The target was a tail assembly chaperone from Streptomyces.

Target sequence: MASYSLDDIRAAAERKYGSTDIEVGGEAVRLLNPLRLPKARRDALLTLQEQMGKEDSDQAELLSEAIRTVAQSEKAAAKLLDEVDGDLAILAEIFGHYGESTQAGEASASQG

Starting minibinder sequence: SSELVRLMREYWRVRAEQGASSPEARRLYERAVDVFIRRAAAAGQVPPPSTRRSRRFAERVFAAQLRLFGIVEELEEALQ

Predicted starting complex, target first:
Amino acid sequence: MASYSLDDIRAAAERKYGSTDIEVGGEAVRLLNPLRLPKARRDALLTLQEQMGKEDSDQAELLSEAIRTVAQSEKAAAKLLDEVDGDLAILAEIFGHYGESTQAGEASASQG
Amino acid sequence: SSELVRLMREYWRVRAEQGASSPEARRLYERAVDVFIRRAAAAGQVPPPSTRRSRRFAERVFAAQLRLFGIVEELEEALQ
């Protein structure tokens, strides 16, 4: 008969729905797994999707706002974004890493 | 643009149903990336895709946006 500790269950959840840490100035800025976001932040992400449809959308602003939405706090987001300073190449790499690390954005696909 | 959003949405739908290697998913991806690059270059957000390096840069920016779009789609499904 198996016995499960809450710490073991928390570790399993973190592996499955874990967050992504980006180091800035020796401190970690945490980008939360999208499925663990509070409702207000999930709603904000949905709003970003509408902006993607606009012809004049600004890609650096769109990715920056996505980072603000998923970061652990506004202060953490500001720290990361101040260092990035609107560099689209860096923003794209951060989001590429974030997507891969959390496996967010993968549809329910069969093993290929 | 609404064309870009439509293509990204259809890409994720087809990929989920037919797999990442599906010829239809690949066609949708290629069309979506071309629409994105044309739009982003015209808006001055990426360099014109006149070299392999500049094209790959624009493709990486597109990949980030496509990933963000997929994250939102996944959240919508989870919340419904």

All structures and effects below were computed, by predicting each complex and comparing the interfaces, and none was measured.

The first variant changed the binder with Q45->Y, L68->M and E73->Y. Loop residue Q45 had hydrogen-bonded to the target backbone at S57 and Q59, while on helix 3, L68 lay against target M52, L62, A66 and F95 and E73 hydrogen-bonded to target Q49. Predicted affinity was essentially unchanged, so the start remained the incumbent. Y45 rested on target S57 and D58 without the hydrogen bonds, Y73 lost contact, and M68 filled much the same hydrophobic site. A new bond from binder R9 to target Q49 may have offset some losses.

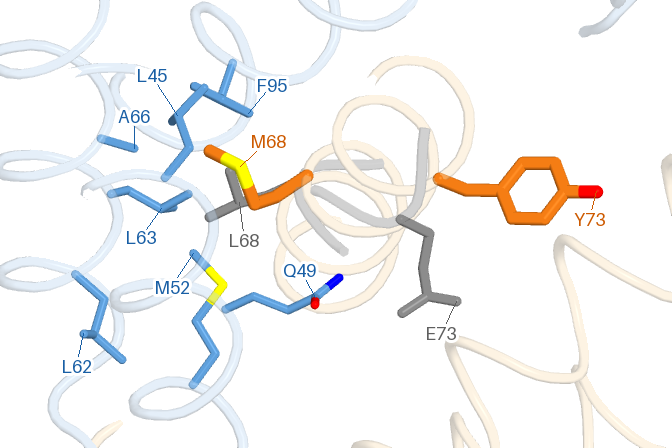
L68->M and E73->Y near target Q49, M52, A66 and F95, with old side chains gray, new ones orange and target residues blue. Each close-up shows one of several predicted models, with close polar atoms joined by dashes; the text counts only contacts that most of the models share.

I71->L and E76->D altered helix 3, where I71 had touched target P34 and Y98, and E76 target L46. The pair made little difference to predicted affinity and was dropped. L71 kept Y98 but not P34, and D76 still reached L46, suggesting that both sites tolerated conservative swaps.

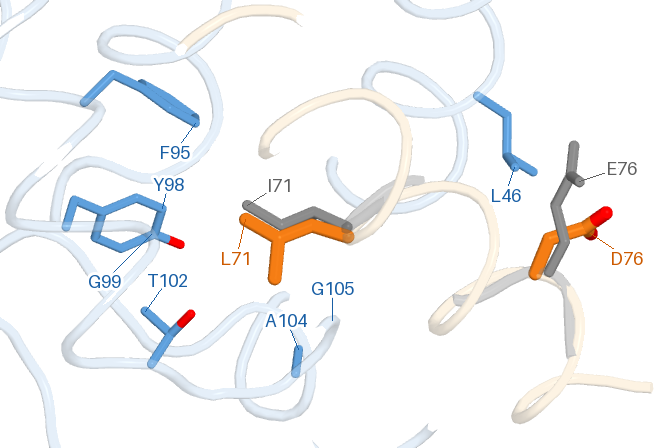
I71->L and E76->D with target L46, F95 and Y98.

Next came F69->Y and E73->Q. F69 had lain against target Q49 and M52, with E73 bonded to that same glutamine. Predicted affinity increased, making this variant the incumbent. Y69 kept both partners, Q73 made no lasting contact, and binder V72 gained target M52. Removing a negative charge may have suited this acidic target, but the two mutations could not be separated.

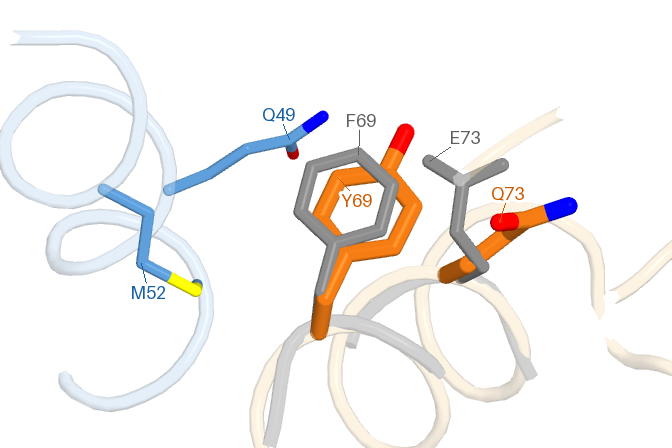
F69->Y and E73->Q beside target Q49 and M52.

The fourth variant combined W12->E, A64->G and R67->T. W12, on helix 1, had touched target G105. On helix 3, A64 met target L63 and A92, and R67 met target G99 and E100. Predicted affinity decreased sharply, and the variant was discarded. E12 lost contact, G64 only grazed the target, and T67 met target F95 instead. Adding a carboxylate and removing an arginine near the target's glutamates were plausible costs.

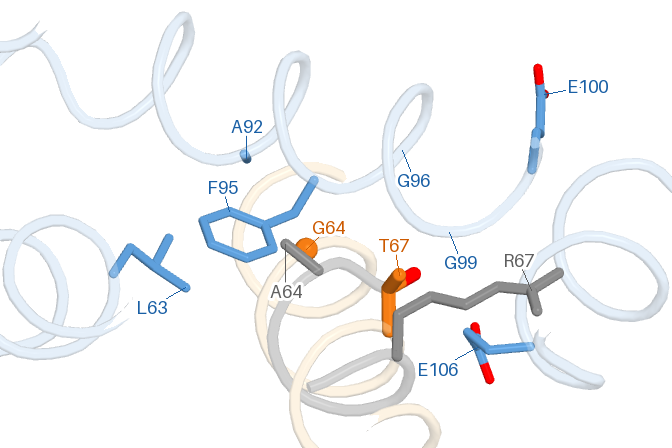
R67->T and A64->G with target L63, A92, F95, G99 and E100.

F36->W and Y69->L replaced a helix 2 ring that touched target Q59 and the tyrosine over target Q49 and M52. Together they were expected to reduce affinity, and neither was kept. Both new residues retained those partners, but binder V61 lost target Q59 and V72 lost target M52, perhaps because the altered shapes loosened the neighboring fit.

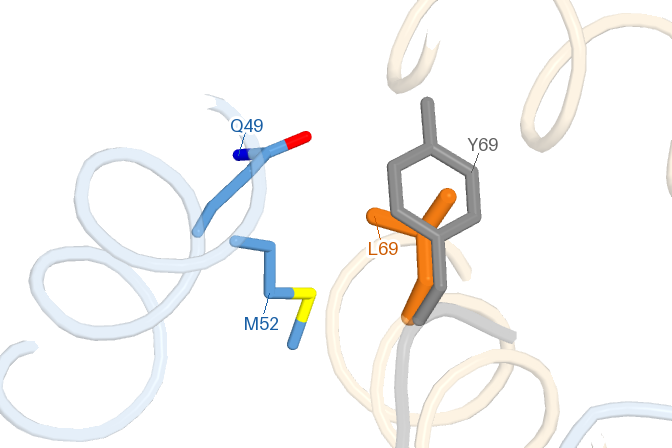
Y69->L beside target Q49 and M52.

A40->V enlarged a helix 2 residue that had made no consistent contact with the target. This mutation was expected to enhance affinity and joined the incumbent. V40 reached target Q59, which binder F36 also touched, so the extra methyl groups probably filled spare room beside the glutamine.

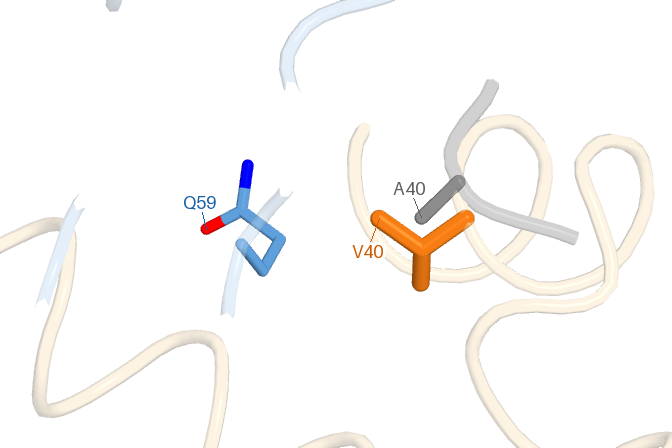
A40->V next to target Q59.

In Q65->S and L75->H, both on helix 3, the glutamine had only brushed target M52 and Q59, while the leucine sat against target P34 and L45. Predicted affinity decreased, and the incumbent stood. S65 hydrogen-bonded to Q59, and H75 kept P34 but traded L45 for target R42. A polar ring may have suited that largely hydrophobic patch less well than leucine.

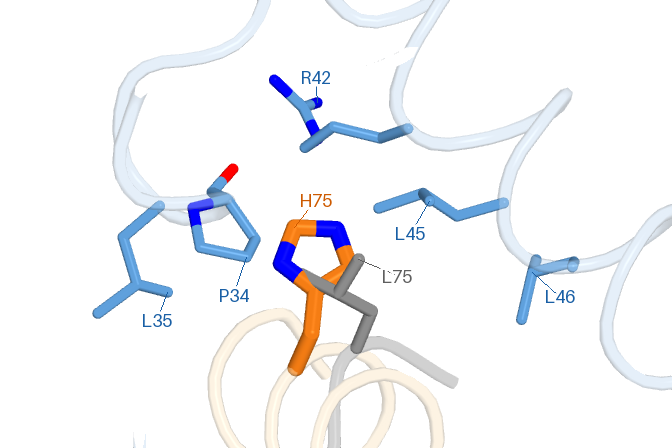
L75->H among target P34, R42 and L45.

E76->R reversed the charge of a residue then hydrogen-bonded to target Q49. With predicted affinity about level, it was not adopted. R76 preserved the bond and lay along target L46, but binder V72 lost target M52 and L79 lost L46, so gains and losses may have cancelled.

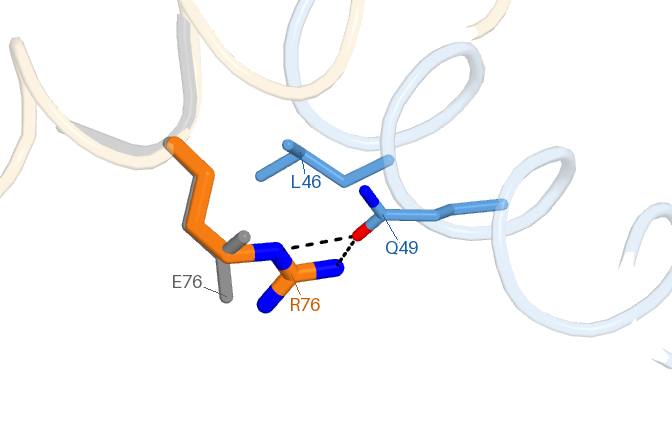
E76->R with target L46 and Q49.

F36->L and R39->M both fell on helix 2, where F36 touched target Q59 and R39 formed a salt bridge with target E55. The variant was expected to reduce affinity greatly and was set aside. L36 still met Q59, but M39 only skimmed the target's loop. Binder V40 lost Q59, and Q45 lost its bonds to the target backbone. Without the charged partner for E55, this edge of the interface may have loosened, though the smaller residue at 36 could have contributed.

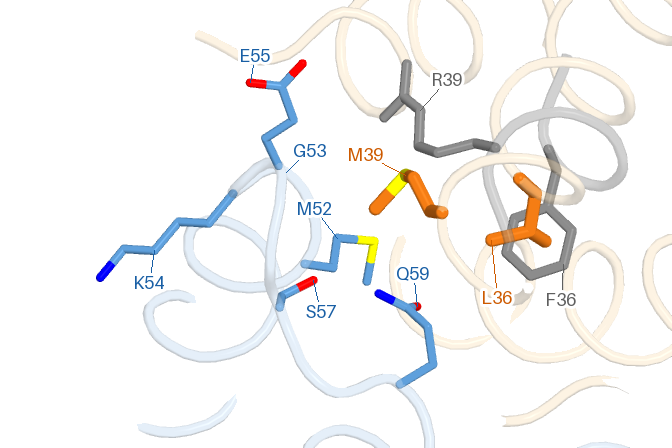
R39->M and F36->L near target K54, E55, S57 and Q59.

The tenth variant carried A64->G, I71->V and E76->R. A64 had contacted target L63 and A92, I71 target P34, F95 and Y98, and E76 target Q49. Predicted affinity increased, and all three were carried forward. G64 made only faint contact, V71 met target P34, G99, T102 and Q103, and R76 bonded to target Q49 and the L46 backbone. Since E76->R alone had been neutral, the smaller side chains may have let helix 3 settle differently. Glycine's presence here also suggested that it was not the main cause of the fourth variant's decline.

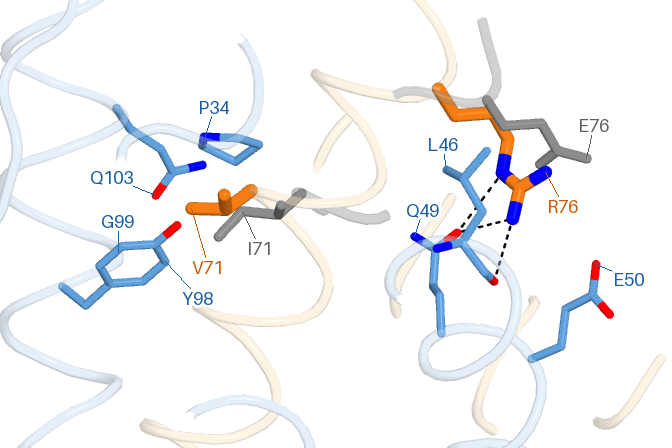
I71->V and E76->R with target P34, L46, Q49, G99 and Q103.

R60->Y, E74->F and L75->R followed on helix 3. R60 had grazed target A92 and E93, E74 hydrogen-bonded to target Q103, and L75 nestled against target P34, R42 and L46. A steep decrease in predicted affinity left the incumbent in place. The binder could not be positioned reliably, so new contacts were unknown. Possible causes included putting a positive charge beside R42 and removing the polar partner of Q103.

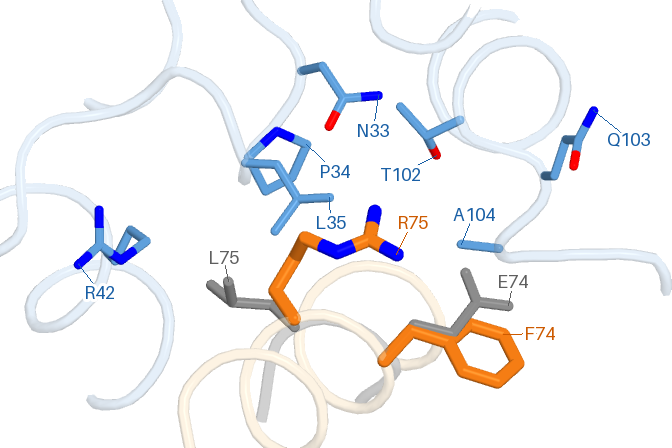
L75->R and E74->F near target P34, R42 and Q103.

L68->R and Q73->E replaced the leucine set against target M52, A66 and F95 and a glutamine by then bonded to target Q49. These were expected to reduce affinity severely and were rejected. No trustworthy binding arrangement emerged. The starting design had accommodated E73, so the likelier cause was a charge forced into the hydrophobic site at 68.

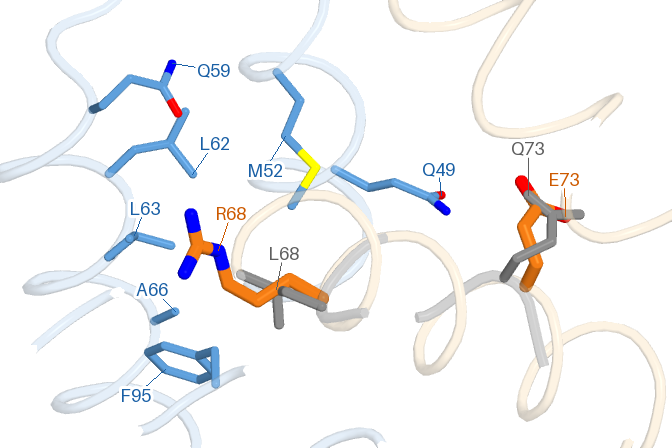
L68->R and Q73->E laid onto the earlier design's pose, with target Q49, M52, A66 and F95.

S2->T and F57->Y changed a helix 1 serine bonded to the backbone of target G53 and a helix 3 ring resting on target A89. Predicted affinity increased, giving a new incumbent. T2 lost contact, Y57 stayed on A89, and binder E74 lay closer against target Q103. These small shifts did not clearly explain the gain.

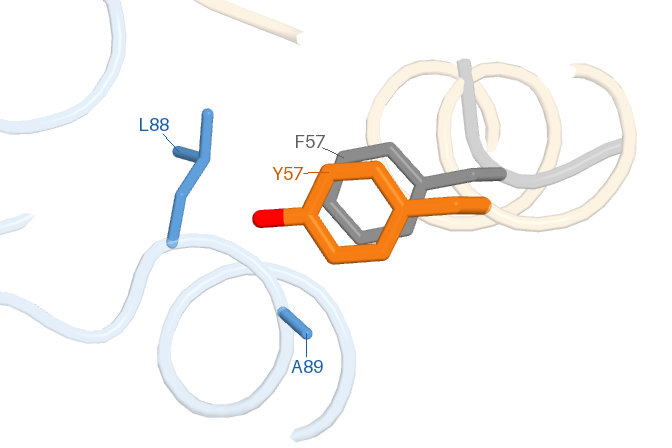
F57->Y beside target L88 and A89.

V72->I and E74->N came next. V72 had touched target L45, L46 and Q49, while E74 lay against target Q103 and bonded to the target's A104 backbone. Predicted affinity held steady, and neither was retained. I72 kept the same partners, whereas N74 only brushed target Q103 and E106, suggesting that the bond from E74 was dispensable.

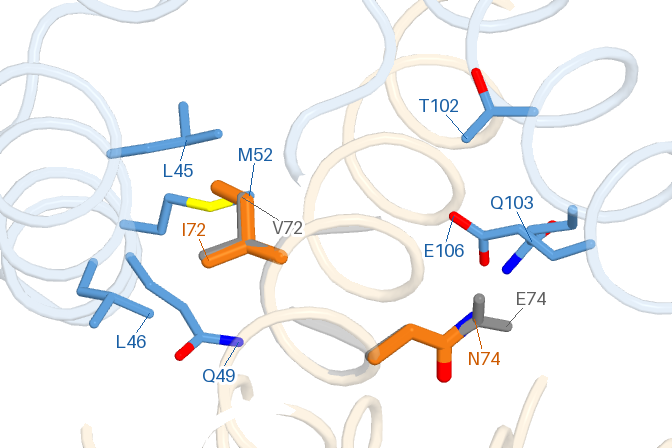
V72->I and E74->N with target L45, L46, Q49, Q103 and E106.

Another variant paired A43->Q, at a helix 2 position without regular target contact, with V72->I, over target L45, L46 and Q49. It was expected to leave affinity much as it was, so the incumbent stayed. Q43 bonded to the backbone of target E55, and I72 again matched valine's contacts. An exposed hydrogen bond may gain little over one made with water.

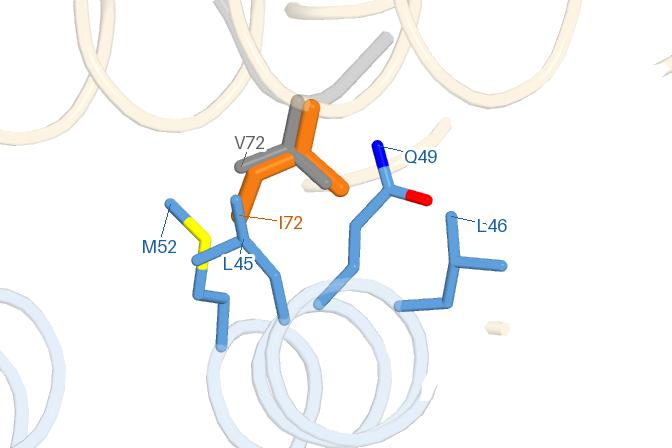
V72->I among target L45, L46 and Q49.

R39->N shortened the arginine that lay along target E55 and bonded to the target backbone at M52 and K54. Predicted affinity decreased markedly, and the mutation was not kept. The binder shifted, leaving N39 faintly touching target Q103 and E106, and binder Y57 lost target A89. Arginine's reach probably helped hold the original placement in this design.

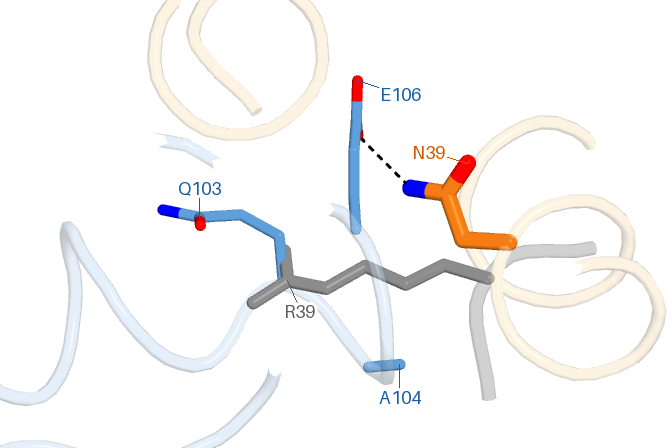
R39->N near target Q103, A104 and E106, with the old binder laid onto the new pose.

R67->T and R76->M removed two helix 3 arginines. R67 had spanned target G96, G99 and E100, hydrogen-bonded to target Q103 and formed a salt bridge with target E106, while R76 bonded to target Q49 and the L46 backbone. The pair was expected to reduce affinity substantially and was abandoned. T67 met target F95 and the A107 backbone, and M76 kept only nonpolar contact with L46. Position 76 had tolerated several residues, whereas both variants with T67 fared poorly, pointing to R67 without isolating it.

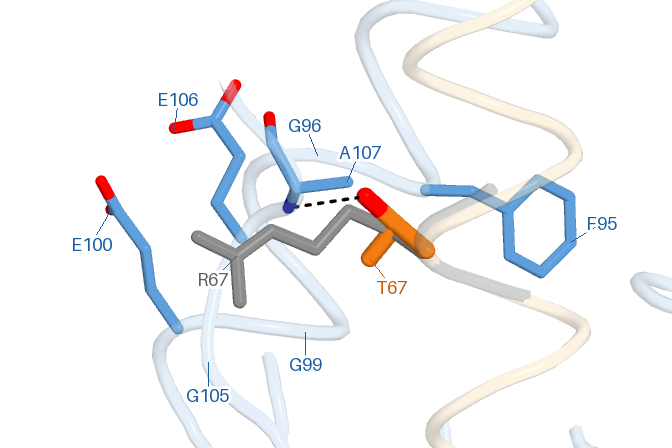
R67->T with target F95, G99, E100, E106 and A107.

A43->Q was then tried alone, replacing the alanine that stood clear of the target. Predicted affinity hardly moved, and the alanine stayed. Q43 again bonded to the backbone of target E55, evidently without net benefit.

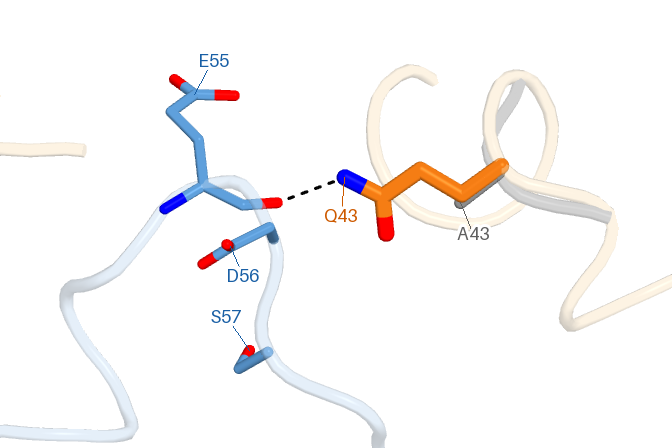
A43->Q near target E55, D56 and S57.

R39->N, A43->Q and V72->I were also combined. R39 had engaged target M52, K54 and E55, A43 had no partner, and V72 met target L45, L46 and Q49. Predicted affinity was comparable to that of the incumbent, which was retained. N39 stayed against E55, Q43 touched target D56, I72 kept valine's partners, and binder Q65 gained a bond to the M52 backbone. Q43 may have steadied the target's loop in arginine's absence, or the shift with R39->N alone may have reflected an uncertain prediction.

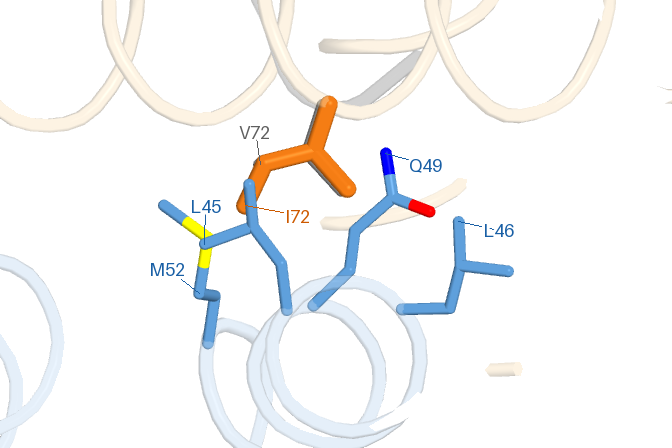
V72->I with target L45, L46, Q49 and M52.

The best design overall was the thirteenth variant, carrying S2->T, A40->V, F57->Y, A64->G, F69->Y, I71->V, E73->Q and E76->R. Its interface was modelled confidently, and its predicted affinity was far above that of the start.

Final sequence: STELVRLMREYWRVRAEQGASSPEARRLYERAVDVFIRRVAAAGQVPPPSTRRSRRYAERVFAGQLRLYGVVQELREALQ

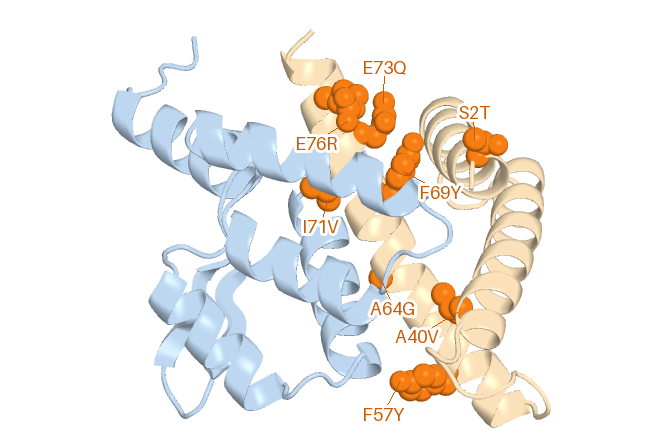
The whole final complex, with the target pale blue, the binder pale orange and side chains that differ from the start as orange spheres.

The predictions favored a hydrophobic face on binder helix 3: leucine or perhaps methionine at 68 against target M52, A66 and F95, valine or isoleucine at 72 against target L45 and L46, and leucine at 75 against target P34 and L46. An aromatic residue at 69 covered target Q49 and M52, and small residues at 64 and 71 accompanied one of the gains. On helix 2, valine at 40 gave the only isolated improvement, joining F36 against target Q59.

Around this core, the predictions favored long, positive side chains, with R67 reaching target E106 and R39 engaging the target loop around E55, although R39 was replaceable in one combination. Binder positions 43, 74 and 76 appeared more permissive. The changes to avoid, mostly inferred from combined mutations, were charge at 68, polar or charged residues at 75, shortening R67, and removing R39 without compensation nearby.